Computed Replacements in a Minibinder against an InsJ-like Helix-Turn-Helix Protein

The target is the insertion element IS150 protein InsJ-like helix-turn-helix domain-containing protein from Candidatus Hakubella thermalkaliphila.

Target sequence: MPKSVHLRWPSAQERKELERWGRSRSIPVGLWKRAILILDISRGRKLPEVAREIKLDAVNARKWIHRFNEQGLPGLKEREGRGRPSLYETFL

Starting binder sequence: SEEEEEEQIDYRKDVIEGQVQQAAQEIKKVKASPEGKKKIKAASKAFEKAAKRFKFVAENRGNYSQKELDAAHADAIAKSERLQDVIEEAKKAQ

Backbone model:
Amino acid sequence: MPKSVHLRWPSAQERKELERWGRSRSIPVGLWKRAILILDISRGRKLPEVAREIKLDAVNARKWIHRFNEQGLPGLKEREGRGRPSLYETFL
Amino acid sequence: SEEEEEEQIDYRKDVIEGQVQQAAQEIKKVKASPEGKKKIKAASKAFEKAAKRFKFVAENRGNYSQKELDAAHADAIAKSERLQDVIEEAKKAQ
């Protein structure tokens, strides 16, 4: 297990969807950042480096990693419990 | 710094080794046709070979350029992701 940050290995289906998000020019920037975060970490980049490059604070970056570990892709799309359409739905 | 570079290389090694271990566990439990299992075995051997090569290059950096280290790492990652694809396809065909 990586010592500084634990990310469960994304499935092939999850990886391909994250890659699609990372290539999209029409999705919310927050979702784009979360996709890049998970992909880069799964490919051996350290969290502080990735967080700095995508301008995501390290505490929030760890939160998104934990949410991905627990909930998978749905964990990355939720803002904080839903009272309105998700940003993903709004921009699509 | 030199310490930050060593930490990055160590982290790369840890991630790939974790993937090797997780793949081995998944392969032991996979339900797939004999043909699917044969493809998984071939992809697994390719990943293990690439992972071992990256580890060797990383531990012998004085004999290799940064470009060679990065290429060995990228190859191991590519092989790990291909192995995932092969496992998933074999499970779907079941």

Everything below, structures and binding outcomes alike, is computed; nothing has been measured.

1. The first design makes two replacements in the starting binder, which serves as the template: methionine in place of Gln19 on helix 1, and tyrosine in place of Glu81 on helix 3. If the binder is given both, it will likely bind the target much worse. In the template, Gln19 packs against the target's Trp9 and its side chain hydrogen-bonds to the backbone of the target's Ser42. Glu81 forms salt bridges with the target's Arg15 and Arg43, packs against Arg15 and hydrogen-bonds to it through its own backbone, all despite having the target's Glu19, a like charge, nearby. With the replacements, the model settles on no trustworthy placement. Tyrosine cannot supply the negative charge that the two arginines pair with, which may contribute, but the pair of changes leaves the blame undivided. The template stays as it was.

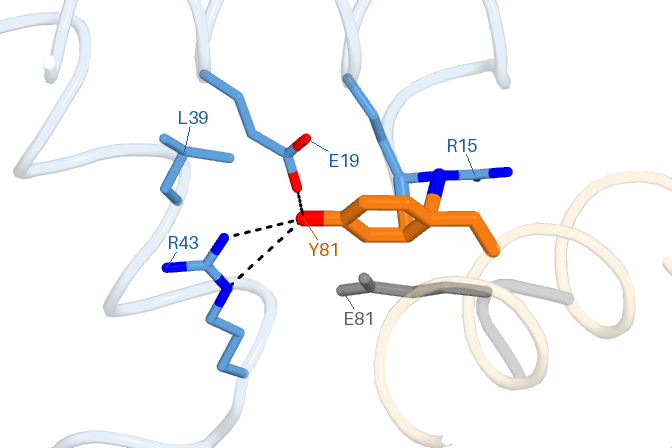
Tyrosine in place of Glu81, with the old side chain in gray, the new one in orange and the target's Arg15, Glu19, Leu39 and Arg43 in blue. Each close-up shows one of several predicted models, with close polar atoms joined by dashes; the text counts only contacts that most of the models share.

2. The next design puts methionine in place of Ile77, on helix 3. Under this replacement, predicted binding to the target is far worse. Ile77 packs against the target's Arg43, the same arginine that Glu81 engages. Once methionine is there, no reliable interface emerges from the modelling, so there are no new contacts to compare. Both side chains are nonpolar, so loss of greasy character is not the issue; methionine's greater flexibility may make it a poorer partner for Arg43, though that is only an inference. The isoleucine is kept.

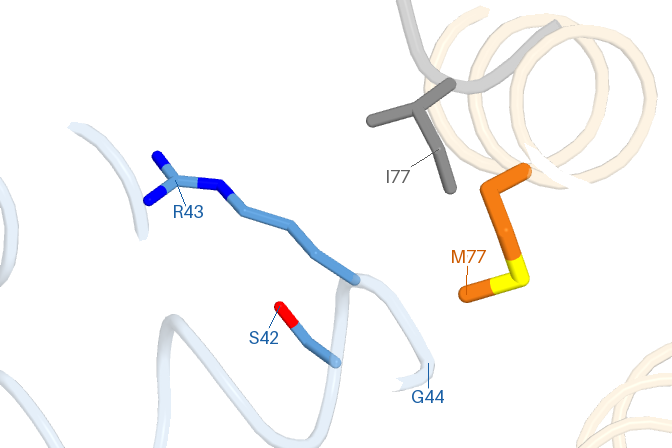
Methionine in place of Ile77, with the target's Ser42, Arg43 and Gly44.

3. Two helix 3 positions change together here: glutamate in place of Gln84 and arginine in place of Glu88. Predicted binding affinity following these replacements turns out far lower. Gln84 packs against the target's Trp9 and Ala12, and its side chain hydrogen-bonds to the backbone of Pro10 and to Arg15. Glu88 packs against the target's Ala12 and Gln13 and hydrogen-bonds to Gln13. The altered binder has no dependable modelled pose. One possible reason is that arginine brings positive charge to a stretch of target that already holds Arg15 and Lys16, but the two replacements were never separated, so neither can be singled out. The template is unchanged.

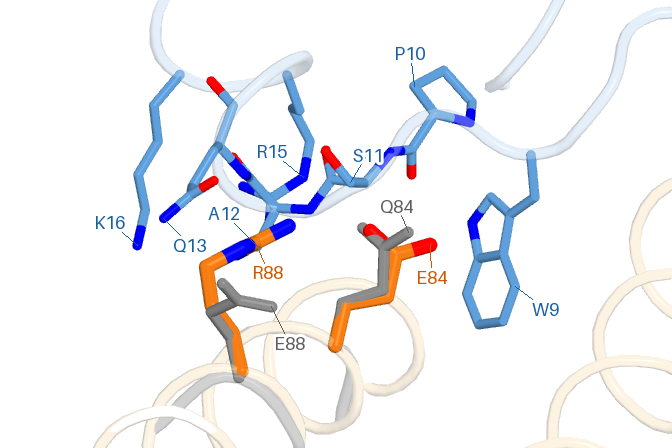
Glutamate in place of Gln84 and arginine in place of Glu88, laid onto the earlier design's pose, with the target's Trp9, Pro10, Ser11, Ala12, Gln13, Arg15 and Lys16.

4. This design returns to helix 3 with tryptophan in place of Glu81, and nothing else. It yields a binder that, compared to the template, is predicted to grip the target far less firmly. The glutamate's salt bridges to the target's Arg15 and Arg43 have no counterpart in tryptophan, which is large, aromatic and uncharged. The model again fails to commit to an interface, so the fate of the individual contacts is unknown. Losing the negative charge opposite two arginines is the likeliest explanation. Glu81 remains in the template.

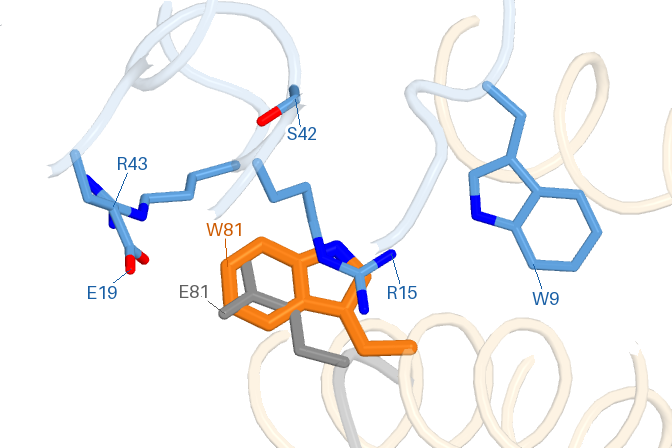
Tryptophan in place of Glu81, with the target's Trp9, Arg15, Glu19, Ser42 and Arg43.

5. Now the replacement is aspartate in place of Glu81, which keeps the negative charge but shortens the side chain. If the binder is given this aspartate, it will likely bind the target much worse. The template's glutamate reaches both Arg15 and Arg43 on the target; for the aspartate version, no pose can be trusted, so it is unclear which of those pairings survive. Since the charge is the same, the shorter reach is the natural suspect. The template keeps its glutamate.

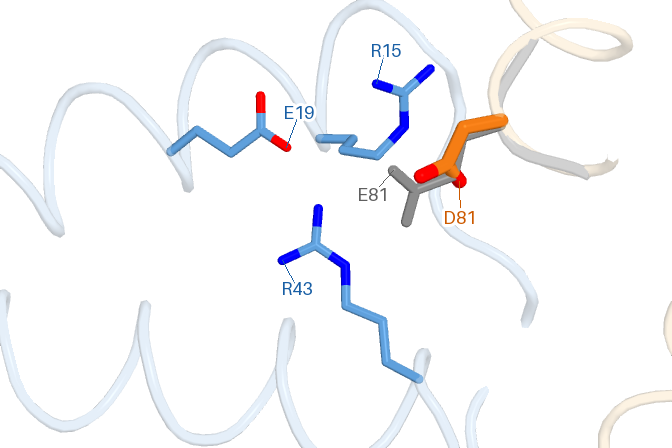
Aspartate in place of Glu81, laid onto the earlier design's pose, with the target's Arg15, Glu19 and Arg43.

6. Two replacements come together: lysine in place of Gln25 on helix 1 and leucine in place of Ile87 on helix 3. Under them, predicted binding to the target is far better. The contacts do not say why. Neither original residue holds a lasting contact with the target, and neither new one does. The effect may be indirect, and it cannot be assigned to one replacement or the other. Both are carried forward, so the template now has Lys25 and Leu87.

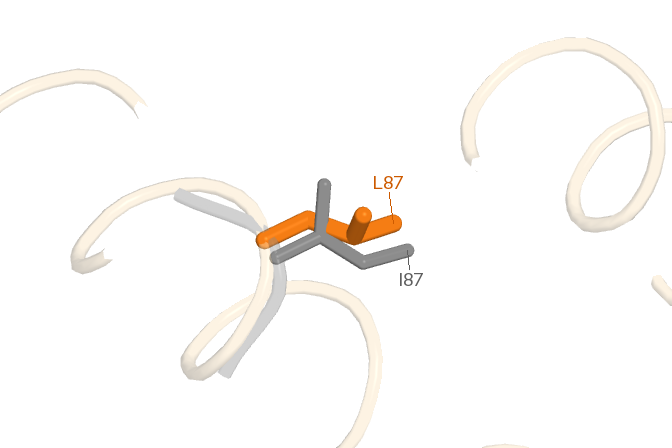
Leucine in place of Ile87, with no target residue close enough to be drawn.

7. On helix 1, isoleucine takes the place of Gln19 and leucine the place of Gln22. Predicted binding affinity following these replacements turns out far lower. Both glutamines pack against the target's Trp9, and the side chain of Gln19 also hydrogen-bonds to the backbone of Ser42. Isoleucine and leucine could still offer nonpolar surface to Trp9, but neither can form a side-chain hydrogen bond, and that loss at position 19 may matter. The modelled pose is too uncertain to check, and the two changes are not separated. The template keeps both glutamines.

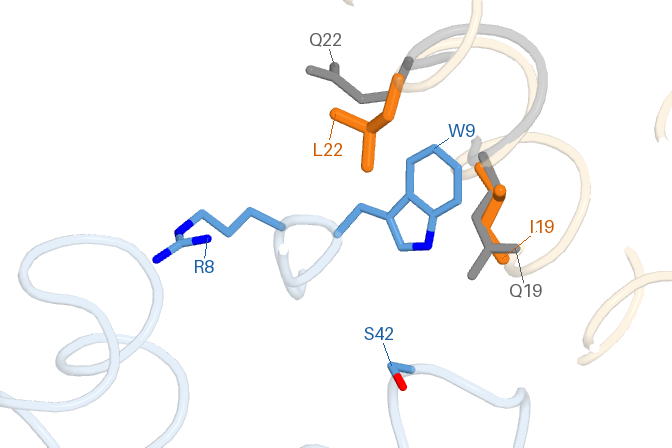
Isoleucine in place of Gln19 and leucine in place of Gln22, laid onto the earlier design's pose, with the target's Arg8, Trp9 and Ser42.

8. A small change on helix 3 follows: alanine in place of Ser80. It yields a binder that, compared to the template, is predicted to grip the target less firmly. Ser80 makes only marginal contact with the target's Trp9, whereas alanine packs against it properly. That local gain comes with losses elsewhere: Ala23 on helix 1 no longer packs against Trp9, and the side chain of His73 gives up its hydrogen bond to the backbone of the target's Arg43. Those losses may outweigh what the alanine adds. Ser80 stays.

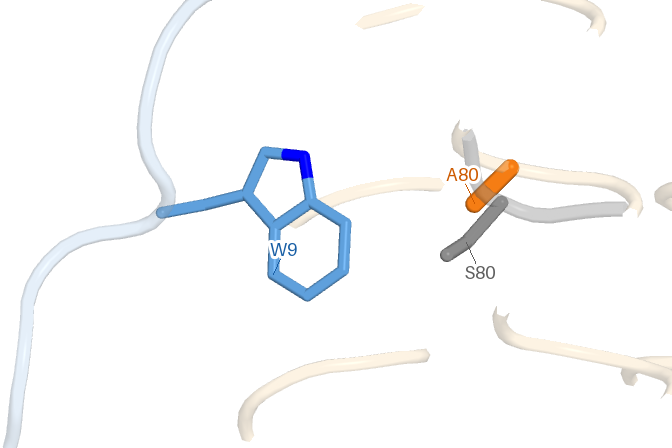
Alanine in place of Ser80, with the target's Trp9.

9. Histidine now stands in place of Tyr11, on helix 1. If the binder is given this histidine, it will likely bind the target better. Tyr11 packs against the target's Gly44, Arg45 and Lys46. The histidine still packs against Gly44 and Lys46, and its side chain adds a hydrogen bond to the backbone of Arg45. Around Trp9, Glu26 and Leu83 begin to pack and Ser80 gains a hydrogen bond, while His73 loses its bond to the backbone of Arg43 and Gln84 its bond to Arg15. A smaller, more polar ring able to bond to the loop backbone is a reasonable explanation. His11 joins the template.

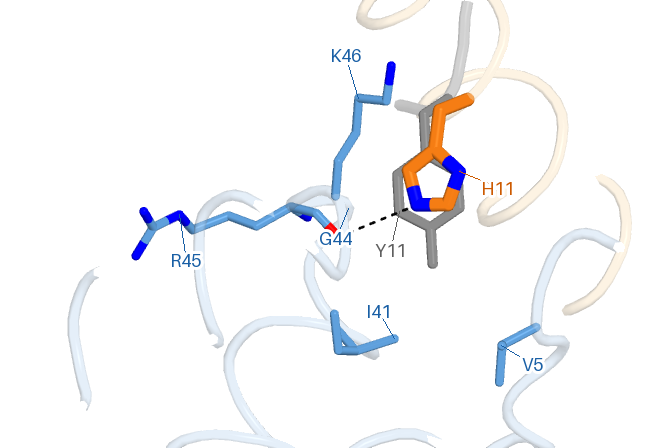
Histidine in place of Tyr11, with the target's Val5, Ile41, Gly44, Arg45 and Lys46.

10. Here alanine replaces Gln84, on helix 3. Under this replacement, predicted binding to the target is better. In the current template, Gln84 packs against the target's Trp9, Ser11 and Ala12, and its side chain hydrogen-bonds to the backbone of Pro10. Alanine keeps only the packing on Trp9 and Ala12, and Glu88 loses both its packing on Gln13 and its hydrogen bond to that residue's backbone. A count of contacts would therefore point the wrong way. Perhaps a small nonpolar side chain simply suits the surface of Trp9 and Ala12 better than a polar one. Ala84 is carried forward.

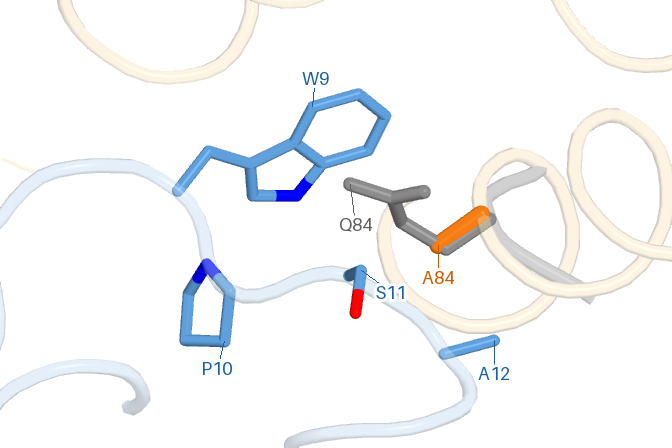
Alanine in place of Gln84, with the target's Trp9, Pro10, Ser11 and Ala12.

11. One turn away from position 81 on helix 3, tryptophan goes in place of Asp85. Predicted binding affinity following this replacement turns out far lower. Asp85 forms salt bridges with the target's Arg15 and Lys16. Tryptophan retains neither and makes only a glancing contact with Ala12. The likely cause is the exchange of a negative charge, well matched to two positive residues, for a bulky neutral ring. The template retains Asp85.

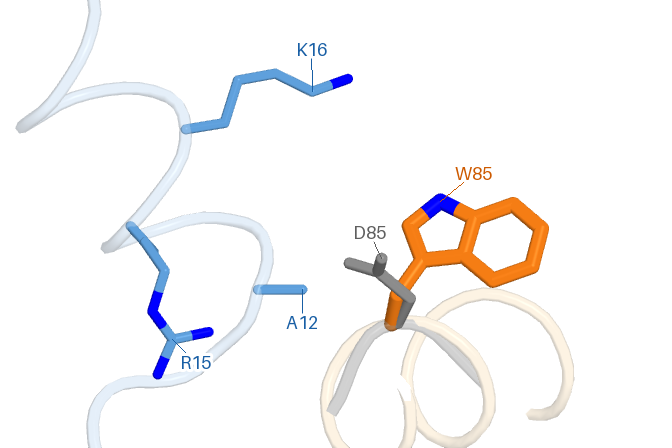
Tryptophan in place of Asp85, with the target's Ala12, Arg15 and Lys16.

12. Aspartate in place of Glu81 is tried again, now in the improved template. It yields a binder that, compared to the template, is predicted to grip the target far less firmly. This time the pose can be read. Aspartate keeps the backbone hydrogen bond, the packing and the salt bridge to the target's Arg15, but loses the salt bridge to Arg43. New contacts from Arg12 to Gly44 and from Glu88 to Gln13 do not make up for it. The shorter acid probably cannot serve both arginines at once. Glu81 stays.

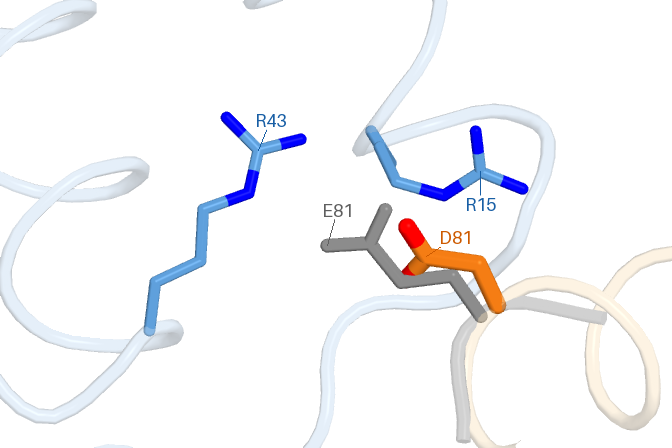
Aspartate in place of Glu81 in the later template, with the target's Arg15 and Arg43.

13. At position 11 on helix 1, lysine replaces the newly adopted histidine. If the binder is given this lysine, it will likely bind the target worse. His11 packs against the target's Gly44 and Lys46 and hydrogen-bonds to the backbone of Arg45; lysine keeps only the packing on Lys46. Elsewhere, Arg12 packs on Gly44, and His73 and Glu88 gain hydrogen bonds to the backbones of Arg43 and Gln13. These gains evidently do not compensate. The bond to Arg45, absent with either tyrosine or lysine, may be part of histidine's advantage. His11 remains.

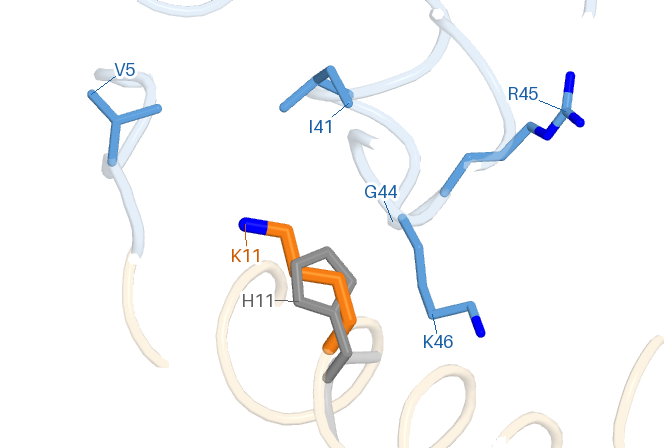
Lysine in place of His11, with the target's Val5, Ile41, Gly44, Arg45 and Lys46.

14. Isoleucine goes back in place of Leu87, on helix 3. Under this replacement, predicted binding to the target is about the same. Leu87 now packs against the target's Trp9, and isoleucine does too; the only loss is the packing of Glu26 on that tryptophan. The two side chains are equally nonpolar and alike in size, which fits the small effect. It also hints that Lys25 mattered more in the earlier paired change, although the template has altered since then. Leu87 is kept.

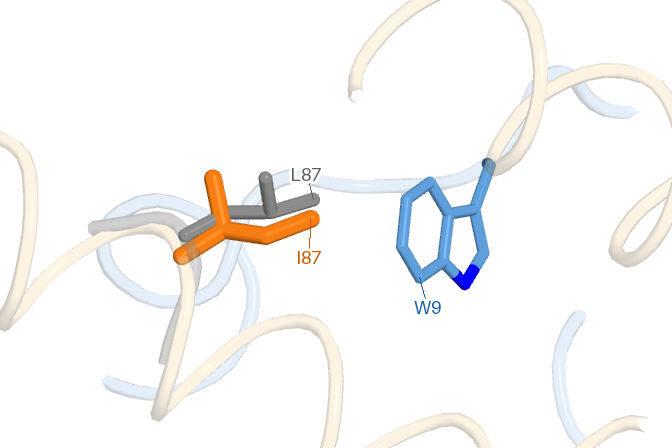
Isoleucine in place of Leu87, with the target's Trp9.

15. Tryptophan takes the place of Gln19, on helix 1. Predicted binding affinity following this replacement turns out roughly unchanged. Gln19 packs against the target's Trp9 and hydrogen-bonds to the backbone of Ser42. The new tryptophan packs more widely, on Arg8, Trp9, Pro10 and Ser42, and hydrogen-bonds to the backbone of Leu7. In exchange, Glu7 loses its salt bridge with Lys46, and His11 its contacts with Gly44 and Arg45, though His11 and Asp14 now touch His6 and Arg12 bonds to the backbone of Gly44. Gains from the larger aromatic surface and losses nearby seem to cancel. The template keeps Gln19.

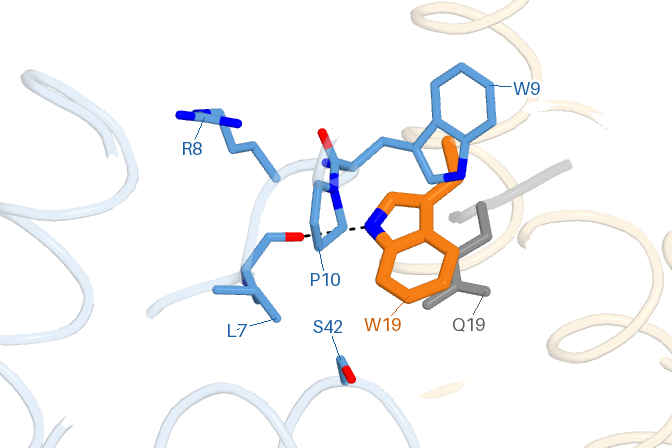
Tryptophan in place of Gln19, with the target's Leu7, Arg8, Trp9, Pro10 and Ser42.

16. Also on helix 1, tyrosine replaces Val15. It yields a binder that, compared to the template, is predicted to grip the target far less firmly. Val15 packs against the target's Gly44. Tyrosine does so as well, and adds packing on Ser42 and a hydrogen bond to its backbone. But His11 no longer packs on Gly44, Gln19 loses its own bond to the Ser42 backbone, and Ser80 loses its bond to Trp9. The extra bulk probably disturbs neighbors that valine leaves in place. Val15 stays.

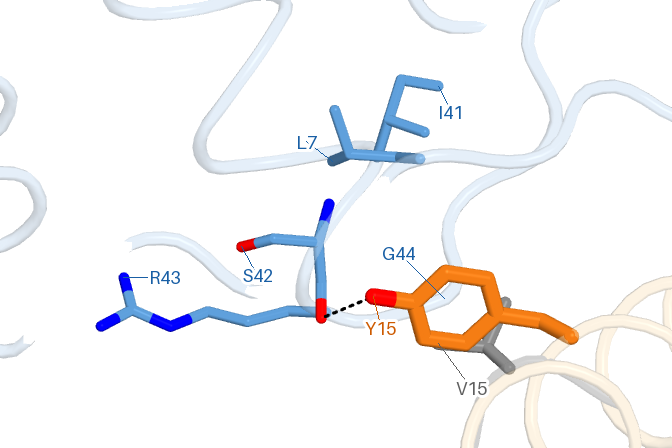
Tyrosine in place of Val15, with the target's Leu7, Ile41, Ser42, Arg43 and Gly44.

17. Two helix 3 positions change: alanine in place of Glu81, and glutamine restored in place of Ala84. If the binder is given both, it will likely bind the target much worse. The template's Glu81 pairs with the target's Arg15 and Arg43, while Ala84 packs on Trp9 and Ala12. No convincing pose is found for the altered binder. Alanine has no charge to offer the arginines, which is a plausible main cause, particularly as position 84 held glutamine in earlier, workable templates. Still, the two were not tested apart. The template stands.

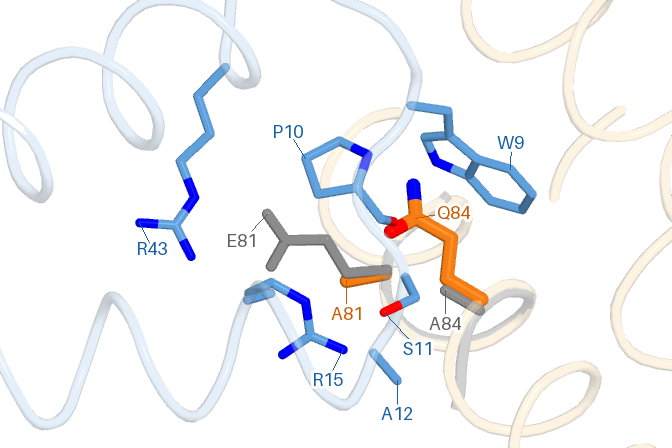
Alanine in place of Glu81 and glutamine in place of Ala84, laid onto the earlier design's pose, with the target's Trp9, Pro10, Ser11, Ala12, Arg15 and Arg43.

The best design overall is therefore the template with His11, Lys25, Ala84 and Leu87, predicted to bind far better than the starting binder.

Final binder sequence: SEEEEEEQIDHRKDVIEGQVQQAAKEIKKVKASPEGKKKIKAASKAFEKAAKRFKFVAENRGNYSQKELDAAHADAIAKSERLADVLEEAKKAQ

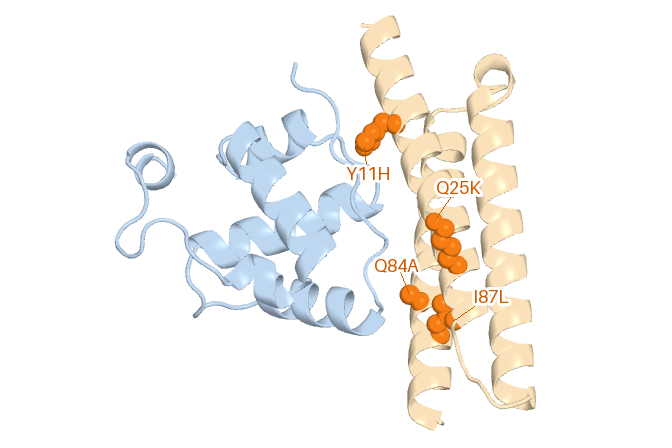
The whole final complex, with the target in pale blue, the binder in pale orange and the side chains that differ from the start as orange spheres.

What this target wants, according to the predictions, is first of all negative charge on helix 3, facing its basic residues. Position 81 calls for glutamate: tryptophan and aspartate each fail alone, and tyrosine and alanine fail in company with other changes. Charge alone is not enough, since the side chain must also reach both Arg15 and Arg43. Asp85 plays a similar part toward Arg15 and Lys16, and a bulky neutral ring there is best avoided.

The second need is a close fit around the target's Trp9. Small, nonpolar alanine is favored over glutamine at position 84, serine over alanine at 80, and either leucine or isoleucine serves at 87. Position 19 accepts glutamine or tryptophan about equally; the failures with methionine and isoleucine there came alongside other changes, so they remain ambiguous.

The third is a modest touch at the loop from Gly44 to Lys46. Histidine is favored at position 11 over tyrosine and lysine, and compact valine at 15 over tyrosine. Ile77, against Arg43, is better not exchanged for methionine. Lys25 came in with a large predicted gain, but shared it with Leu87 and has no contact to account for it, so it is worth keeping without claiming to know why.

The broader lesson is that added contacts do not guarantee a better prediction. A replacement has to be judged by what it does to its neighbors as well as by what it touches itself.